# Fitting a minibinder to an amoeba's lipid transfer protein

A phenylalanine sits between an alanine and a valine in a loop of the phosphatidylglycerol/phosphatidylinositol transfer protein from *Anaeramoeba flamelloides*. That loop and the nearby strands formed the target site for a 64-residue minibinder with three helices.

Target sequence: MLKLLIVLLLVSTIYCKSWELCSSSEKDILTVKTVSIVPEPIQKGKNVTITFDGTLSEAIKDPANIHLEVYMSGIKIFTKDMDMCTAQNDVPCPISAGEHKLSQSFEVPAFVPTGEFTGKIVATNYDKKEVICIKFDEKIQG

Starting binder: GDFFFQDEDFLKYLEERAKKGKEERKKVIRVATEFLIAAIKDNKPKNEKRIRAYSEYLKKAKAQ

Predicted structure:
């Protein structure tokens, strides 16, 4: 009985996904297969890299935007808009339709609190069509 | 990146959230407390003004 309970507790913690697609994602240009966030947990004063592996239904062209919102305890603590085409990517714009592995890095300041943060990343193409929208729940340590 | 840390602007935002009600004020106090703790732990001279600002805000917010 006790051994089974311990195994069930361990299994339940192994498969916690830290991200999910937004409800708006049905028509997204990027159909994502995997999303990786490195490192986890996120480290203060260091970069975090998010990599999307998936398929674009159409090209991404200048100007394209990445919008980030971050919350702590339901309070928006940070928001930022970034130019997707000038961000550090392996493939410059225009990014052709088809299969891609797309990365974006963010600097995490050393002075932010540690703990759990929630947020949203929305990428939009030159014509304002949604490329991808994810929600996340991440821990910051350091 | 562009993580904005103009403490006066952030504290004004927190106070506007706190005015919305008792539950929002609890969240605001929690967030301000965590930023205060983080500034103390970072232990840099530039944080002295930040620590004072958050401490003074928290004294007022908790007294309400």
């Amino acid at each position: 009985m006790l051994k089974l309970l311990i195994v069930l507790l361990l299994v339940s913690t192994i498969y916690c996904k830290s991200w999910e697609l937004c409800s708006s994602s049905e028509k997204d240009i990027l159909t994502v297969k995997t999303v990786s966030i490195v490192p986890e947990p996120i480290q203060k004063g260091k970069n975090v890299t998010i990599t999307f592996d998936g398929t674009l239904s159409e090209a991404i062209k200048d100007p394209a935007n990445i919008h980030l919102e971050v919350y702590m305890s339901g309070i928006k603590i940070f928001t930022k808009d970034m130019d997707m085409c000038t961000a550090q990517n392996d493939v410059p714009c225009p990014i052709s339709a088809g299969e891609h592995k797309l990365s974006q890095s963010f600097e995490v300041p050393a002075f932010v609190p540690t703990g759990e943060f929630t947020g949203k990343i929305v990428a939009t193409n030159y014509d304002k069509k949604e490329v991808i929208c994810i929600k996340f729940d991440e821990k910051i340590q350091g | 990146g562009d993580f904005f840390f103009q403490d006066e602007d952030f504290l004004k935002y927190l106070e506007e959230r706190a005015k919305k009600g008792k539950e929002e004020r609890k969240k605001v106090i929690r967030v301000a407390t965590e930023f205060l703790i983080a500034a103390i732990k970072d232990n840099k001279p530039k944080n002295e003004k930040r620590i004072r600002a958050y401490s003074e805000y928290l004294k007022k917010a908790k007294a309400q």

All structures, gains, losses and ties described here are computational estimates, not measurements. Each trial made substitutions in the parent sequence, meaning the best binder so far, and was judged against it.

## 1. Phe3→Pro

Predicted binding with Phe3→Pro held about level. In the binder's N-terminal loop, Phe3 had rested against target Phe78 and Pro109, while proline made no lasting contact. Those contacts seemed dispensable, but the parent sequence stayed as it was.

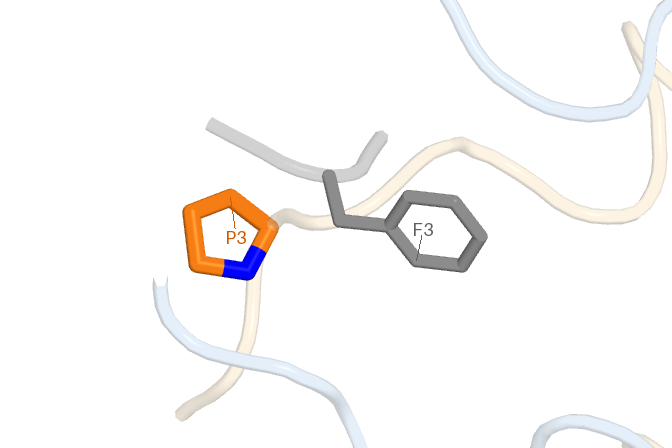
Phe3→Pro, with the old binder laid onto the new pose and no target residue near enough to draw; close-ups show old side chains in gray, new ones in orange and target residues in blue. Dashes in these pictures mark polar contacts in a single prediction; a bond that most other predictions lack is treated as absent in the text.

## 2. Lys41→Glu

The prediction was that Lys41→Glu left binding essentially unchanged. Neither side chain at this helix 2 position steadily touched the target, which probably explains why reversing the charge mattered so little. Lys41 stayed.

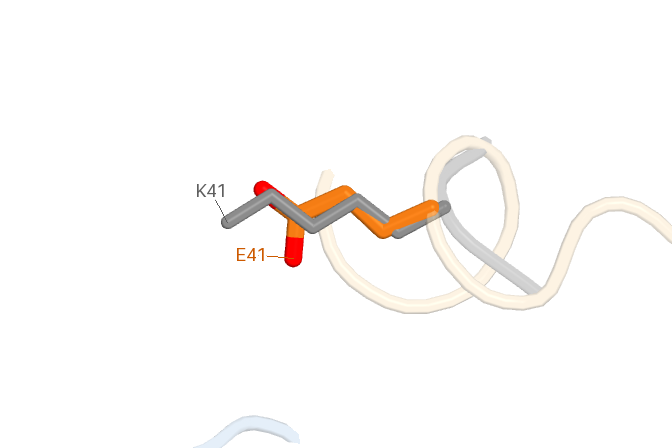
Lys41→Glu, with no target residue close enough to show.

## 3. Phe4→Val and Val31→Tyr

The sequence containing Phe4→Val and Val31→Tyr was predicted to bind more loosely. Loop residue Phe4 had only grazed target Phe78, whereas valine formed a backbone hydrogen bond with target Thr79. In helix 2, Val31 had lain against target Ile75, but the bulkier tyrosine reached Pro113 and hydrogen-bonded to Thr114.

The binder shifted, gaining backbone hydrogen bonds but losing contacts with target Met72, Ile75 and Lys76. The gains apparently did not compensate, and neither substitution was kept.

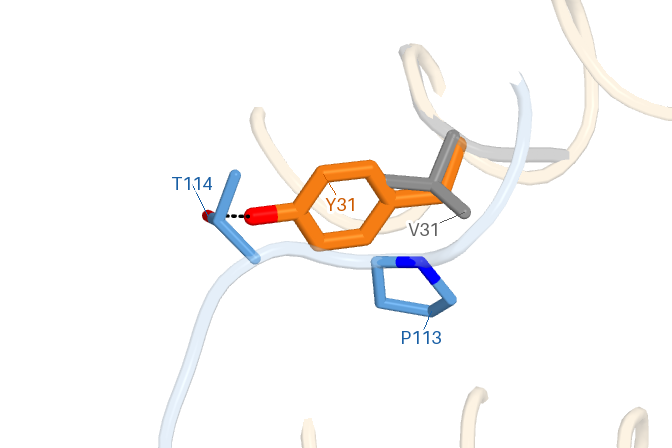
Val31→Tyr beside target Pro113 and Thr114, with the old binder laid onto the new pose.

## 4. Tyr13→Leu and Glu34→Lys

Once Tyr13→Leu and Glu34→Lys were made, the modelled interaction was strengthened. In helix 1, Tyr13 had touched target Lys76 and hydrogen-bonded to its backbone. Leucine gave up that bond but contacted both Lys76 and Ile77, a plausible fit for a branched, nonpolar side chain.

In helix 2, Lys34 met target Met72 and Pro113, as glutamate had, while neighboring Phe35 gained target Phe111 and Val112. This trial could not divide the credit, and both substitutions entered the parent sequence.

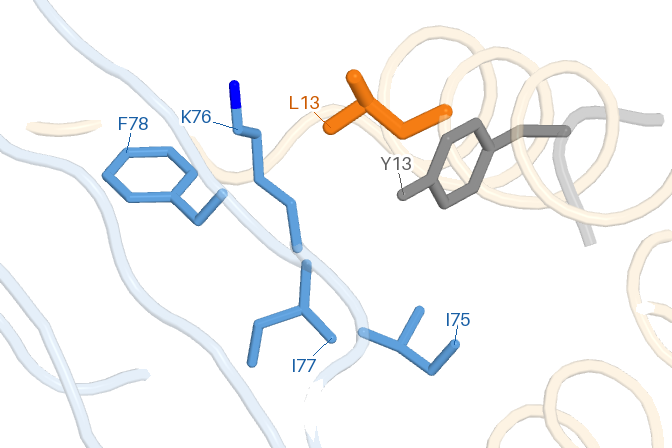
Tyr13→Leu beside target Ile75, Lys76, Ile77 and Phe78.

## 5. Lys34→Ala

Against the parent sequence, the Lys34→Ala variant lost on predicted affinity. Alanine still touched target Met72 and Pro113. Elsewhere the binder gained contacts with target Ile75 but lost some with Lys76, Phe111 and Val112. A long side chain may help seat helix 2, and Lys34 was retained.

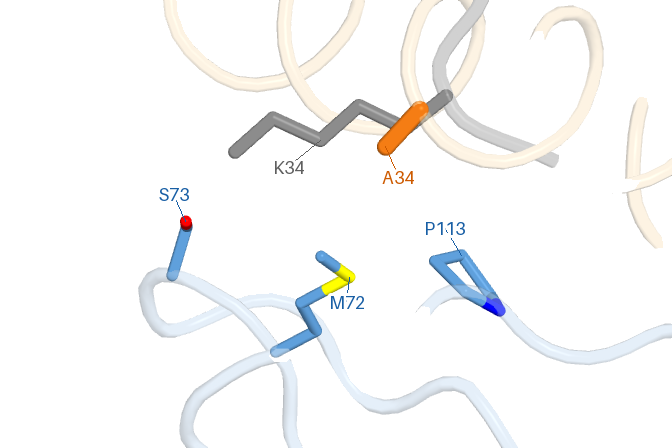
Lys34→Ala near target Met72, Ser73 and Pro113.

## 6. Ile37→Thr

Computed binding with Ile37→Thr improved. Neither residue at this helix 2 position made steady contact with the target, so the contacts do not explain the gain. Thr37 joined the parent sequence.

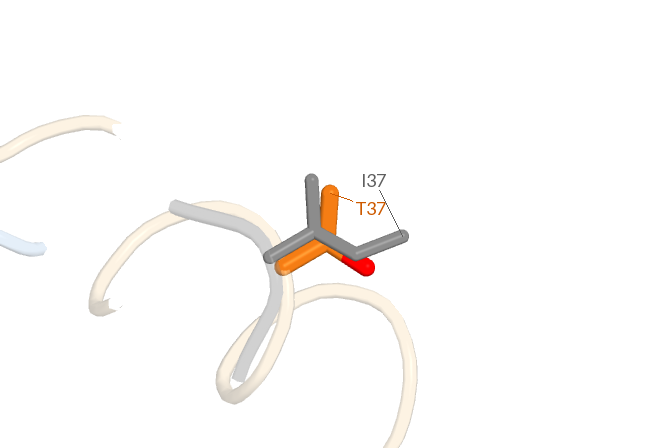
Ile37→Thr, with no target residue within drawing range.

## 7. Phe35→Lys

The expectation from modelling was that Phe35→Lys weakened binding severely. From helix 2, Phe35 had nestled among target Ile77, Phe111, Val112 and Pro113. With lysine, the binder could not be placed reliably. A flexible, charged side chain is presumably a poor match for so greasy a patch, and it was dropped.

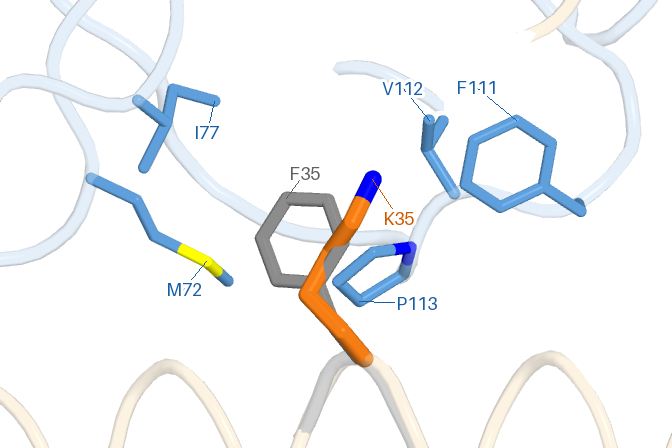
Phe35→Lys laid onto the earlier design's pose, among target Met72, Ile77, Phe111, Val112 and Pro113.

## 8. Ala39→Ile

The sequence containing Ala39→Ile bound far more loosely in the prediction. Ala39, in helix 2, had just brushed target Phe111. Isoleucine pressed against that ring, but binder Phe35 lost its own contact with it, and binder Ala38 lost target Val112. The extra bulk may have propped the helix away from the loop, so alanine stayed.

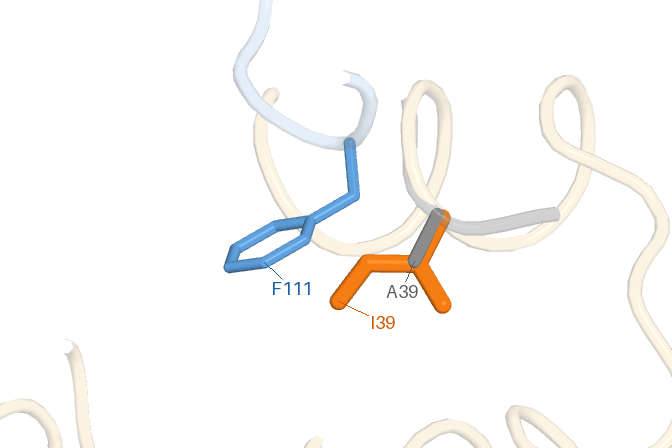
Ala39→Ile next to target Phe111.

## 9. Leu13→Tyr

With Leu13→Tyr in place, the predicted interaction was badly undermined. In the parent sequence, Leu13 now spanned target Lys76, Ile77 and Phe78, while the restored tyrosine reached only Lys76. This reversal isolated position 13 and suggested that leucine fits the strand better, at least in this background. Leu13 remained.

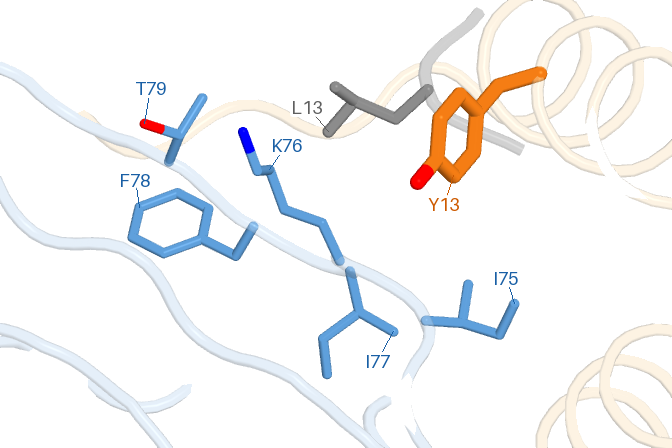
Leu13→Tyr alongside target residues Ile75 through Thr79.

## 10. Phe35→Tyr

The Phe35→Tyr variant lost heavily to the parent sequence on computed affinity. Tyrosine kept target Pro113 and picked up Met72, but let go of Ile77, Phe111 and Val112 as the binder moved. Its added hydroxyl may be costly to bury in this nonpolar patch. The substitution was discarded.

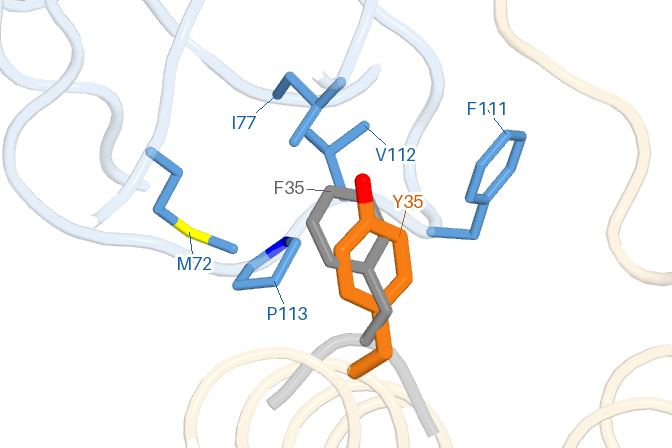
Phe35→Tyr with target Met72, Ile77, Phe111, Val112 and Pro113.

## 11. Phe4→Leu and Arg50→Lys

Modelled binding with Phe4→Leu and Arg50→Lys worsened sharply. Phe4 had by now settled against target Phe78 and Lys80, whereas leucine found no stable partner. In helix 3, Arg50 had leaned on target Phe111, which lysine hardly reached. Arginine's flat, charged tip can stack on aromatic rings, but either loss could have caused the decline. Neither substitution was kept.

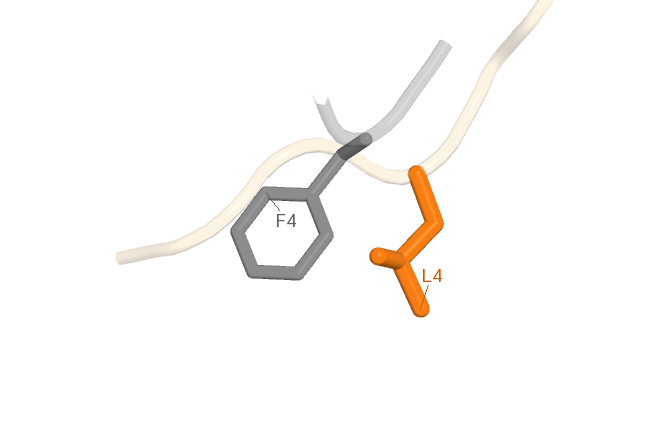
Phe4→Leu, with the old binder laid onto the new pose and no target residue near enough to show.

## 12. Asp42→Gln and Arg50→Tyr

The forecast was that Asp42→Gln and Arg50→Tyr greatly weakened binding. Asp42 in helix 2 and Arg50 in helix 3 had both contacted target Phe111. With both replaced, no trustworthy binding arrangement emerged. The two may help hold that ring, though their roles could not be separated here. Both original residues stayed.

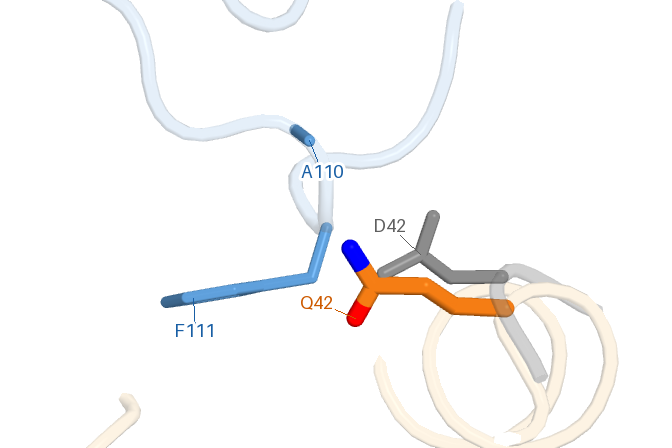
Asp42→Gln near target Ala110 and Phe111.

## 13. Phe35→Leu and Asp42→Tyr

The sequence containing Phe35→Leu and Asp42→Tyr was computed to bind much more loosely. Leucine touched target Met72 and Pro113 but lost Ile77, Phe111 and Val112. Tyr42 kept target Phe111 and added Ala110, while the binder shifted and its Arg50 came away from Phe111. Leucine may have been too small, tyrosine too large, or both. The pair was set aside.

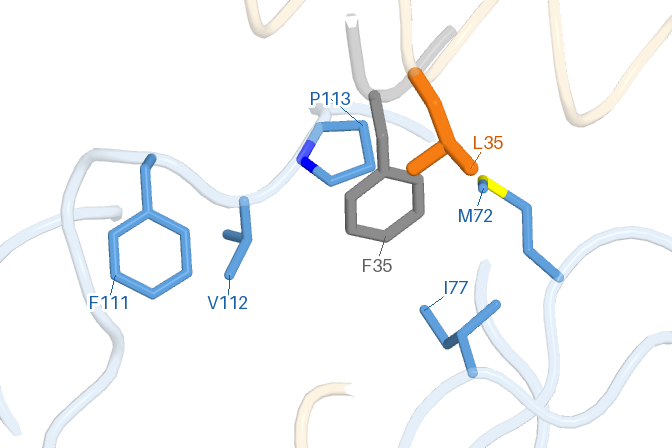
Phe35→Leu among target Met72, Ile77, Phe111, Val112 and Pro113.

## 14. Phe4→Asp and Phe35→Val

After Phe4→Asp and Phe35→Val, the predicted interaction was severely undermined, with no dependable placement of the binder. One lost ring had covered target Phe78 and Lys80, the other the patch between Ile77 and Pro113. Charged aspartate and short valine probably could not supply that much nonpolar surface, though neither can be blamed alone. Neither was adopted.

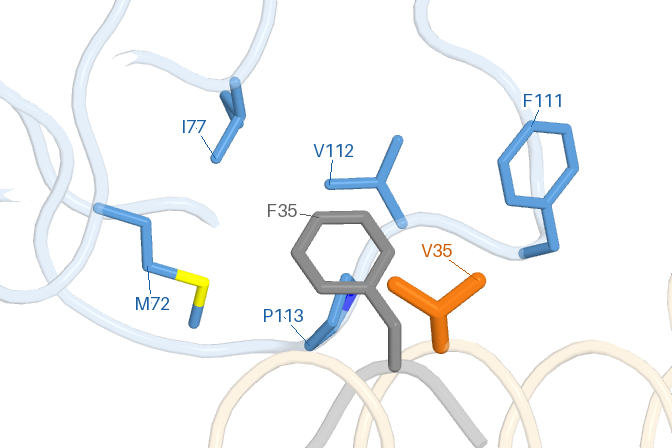
Phe35→Val with target Met72, Ile77, Phe111, Val112 and Pro113.

## 15. Phe35→Trp and Glu48→Lys

Against the parent sequence, the variant with Phe35→Trp and Glu48→Lys won on predicted affinity. Tryptophan kept phenylalanine's target partners, Ile77, Phe111, Val112 and Pro113, and added Met72 and Phe117. Its broad double ring appeared to fill the patch more completely.

Position 48, in helix 3, had no steady target contact before or after. That makes tryptophan the easier explanation, but the charge reversal was never tested separately. Both substitutions were carried forward.

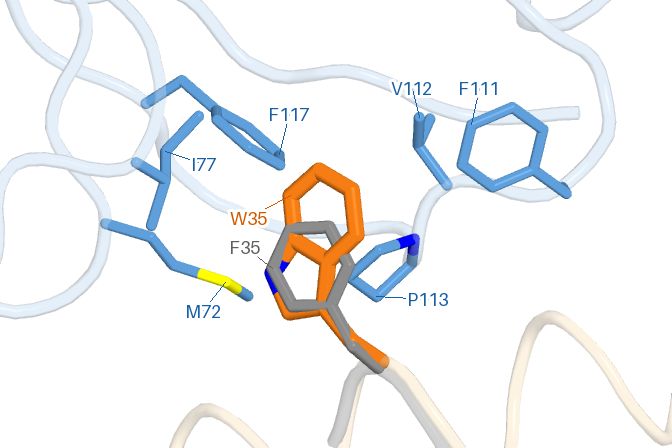
Phe35→Trp among target Met72, Ile77, Phe111, Val112, Pro113 and Phe117.

## 16. Arg50→Leu

Predicted binding with Arg50→Leu worsened drastically. Arginine had rested on target Phe111, and with leucine the binder had no convincing position on the target. This lone substitution suggested that a nonpolar side chain is not enough here, and that arginine's reach and flat, charged tip matter. Arg50 stayed.

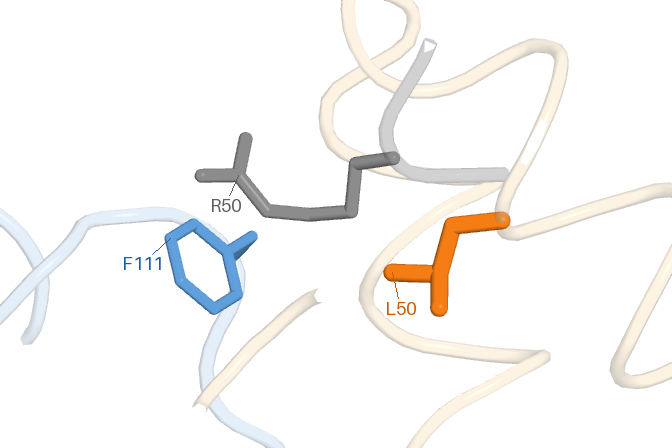
Arg50→Leu beside target Phe111.

## 17. Phe3→Tyr and Arg50→Tyr

The prediction was that Phe3→Tyr and Arg50→Tyr weakened binding by a wide margin. Phe3 no longer had a steady partner in the parent sequence, whereas Tyr3 reached target Glu107 and Pro109. Tyr50 touched target Phe111, as arginine had. These contacts do not explain the drop, although every variant lacking Arg50 fared poorly. The parent sequence was unchanged.

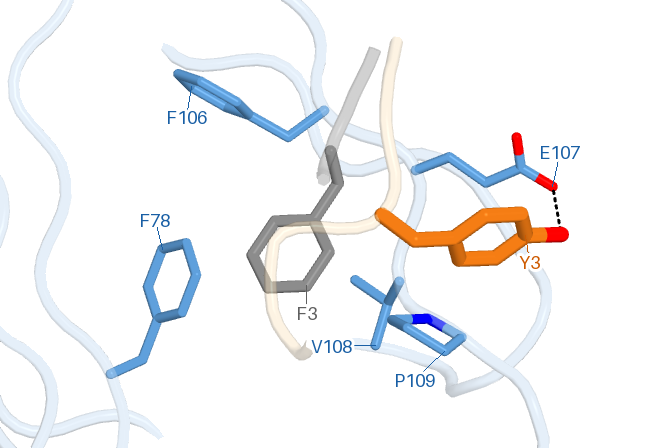
Phe3→Tyr near target Phe78 and residues Phe106 through Pro109.

## 18. Ala38→Met

The sequence containing Ala38→Met was expected to bind more loosely. In helix 2, methionine met the same target residues as alanine, Val112 and Pro113. Its extra length brought it no new partner and may have crowded the loop, so Ala38 was kept.

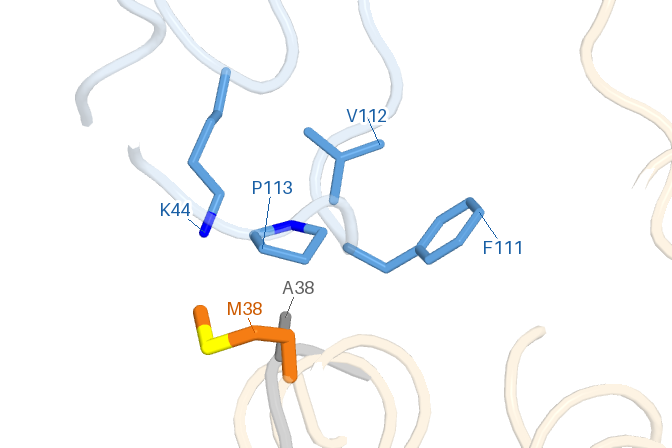
Ala38→Met near target Lys44, Phe111, Val112 and Pro113.

## What this target wants from a binder

The best design came from trial 15 and carried Tyr13→Leu, Glu34→Lys, Phe35→Trp, Ile37→Thr and Glu48→Lys. Its predicted binding was far better than that of the starting binder, and its interface was modelled with confidence.

Final binder: GDFFFQDEDFLKLLEERAKKGKEERKKVIRVATKWLTAAIKDNKPKNKKRIRAYSEYLKKAKAQ

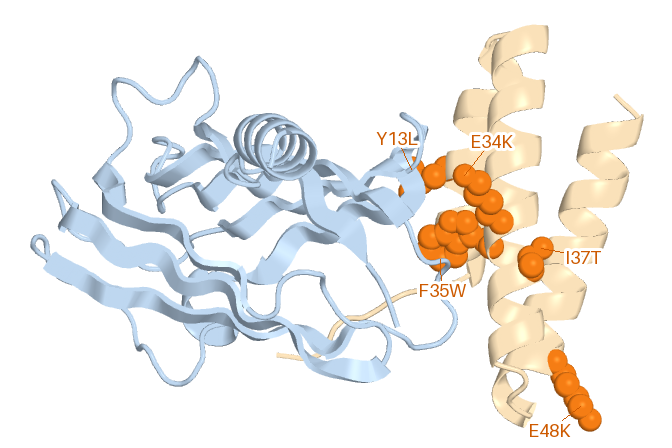
The whole final complex, with the target in pale blue, the binder in pale orange and side chains that differ from the start as orange spheres.

The predictions favor a large, mostly nonpolar aromatic at binder position 35, filling the patch formed by target Met72, Ile77, Phe111, Val112, Pro113 and Phe117. The best design had tryptophan there, while variants with lysine, tyrosine, leucine or valine all did far worse than their phenylalanine parent.

Around target Phe111, they favor arginine at binder position 50 and small alanines at 38 and 39. Asp42 also touched that ring, though it was only ever replaced alongside another residue.

Along the target strand from Ile75 to Lys80, they favor leucine over tyrosine at binder position 13. Binder Phe4, Phe5, Phe10, Val28 and Val31 supplied further nonpolar contact, and Arg17 hydrogen-bonded to the backbone of target Gly74, but none was tested alone. Lysine beat alanine at 34 and threonine beat isoleucine at 37, for less clear reasons.

Above all, the predictions argue against shrinking position 35 or giving it a charge or hydroxyl, replacing Arg50, and adding bulk where helix 2 meets the target's Phe111 loop.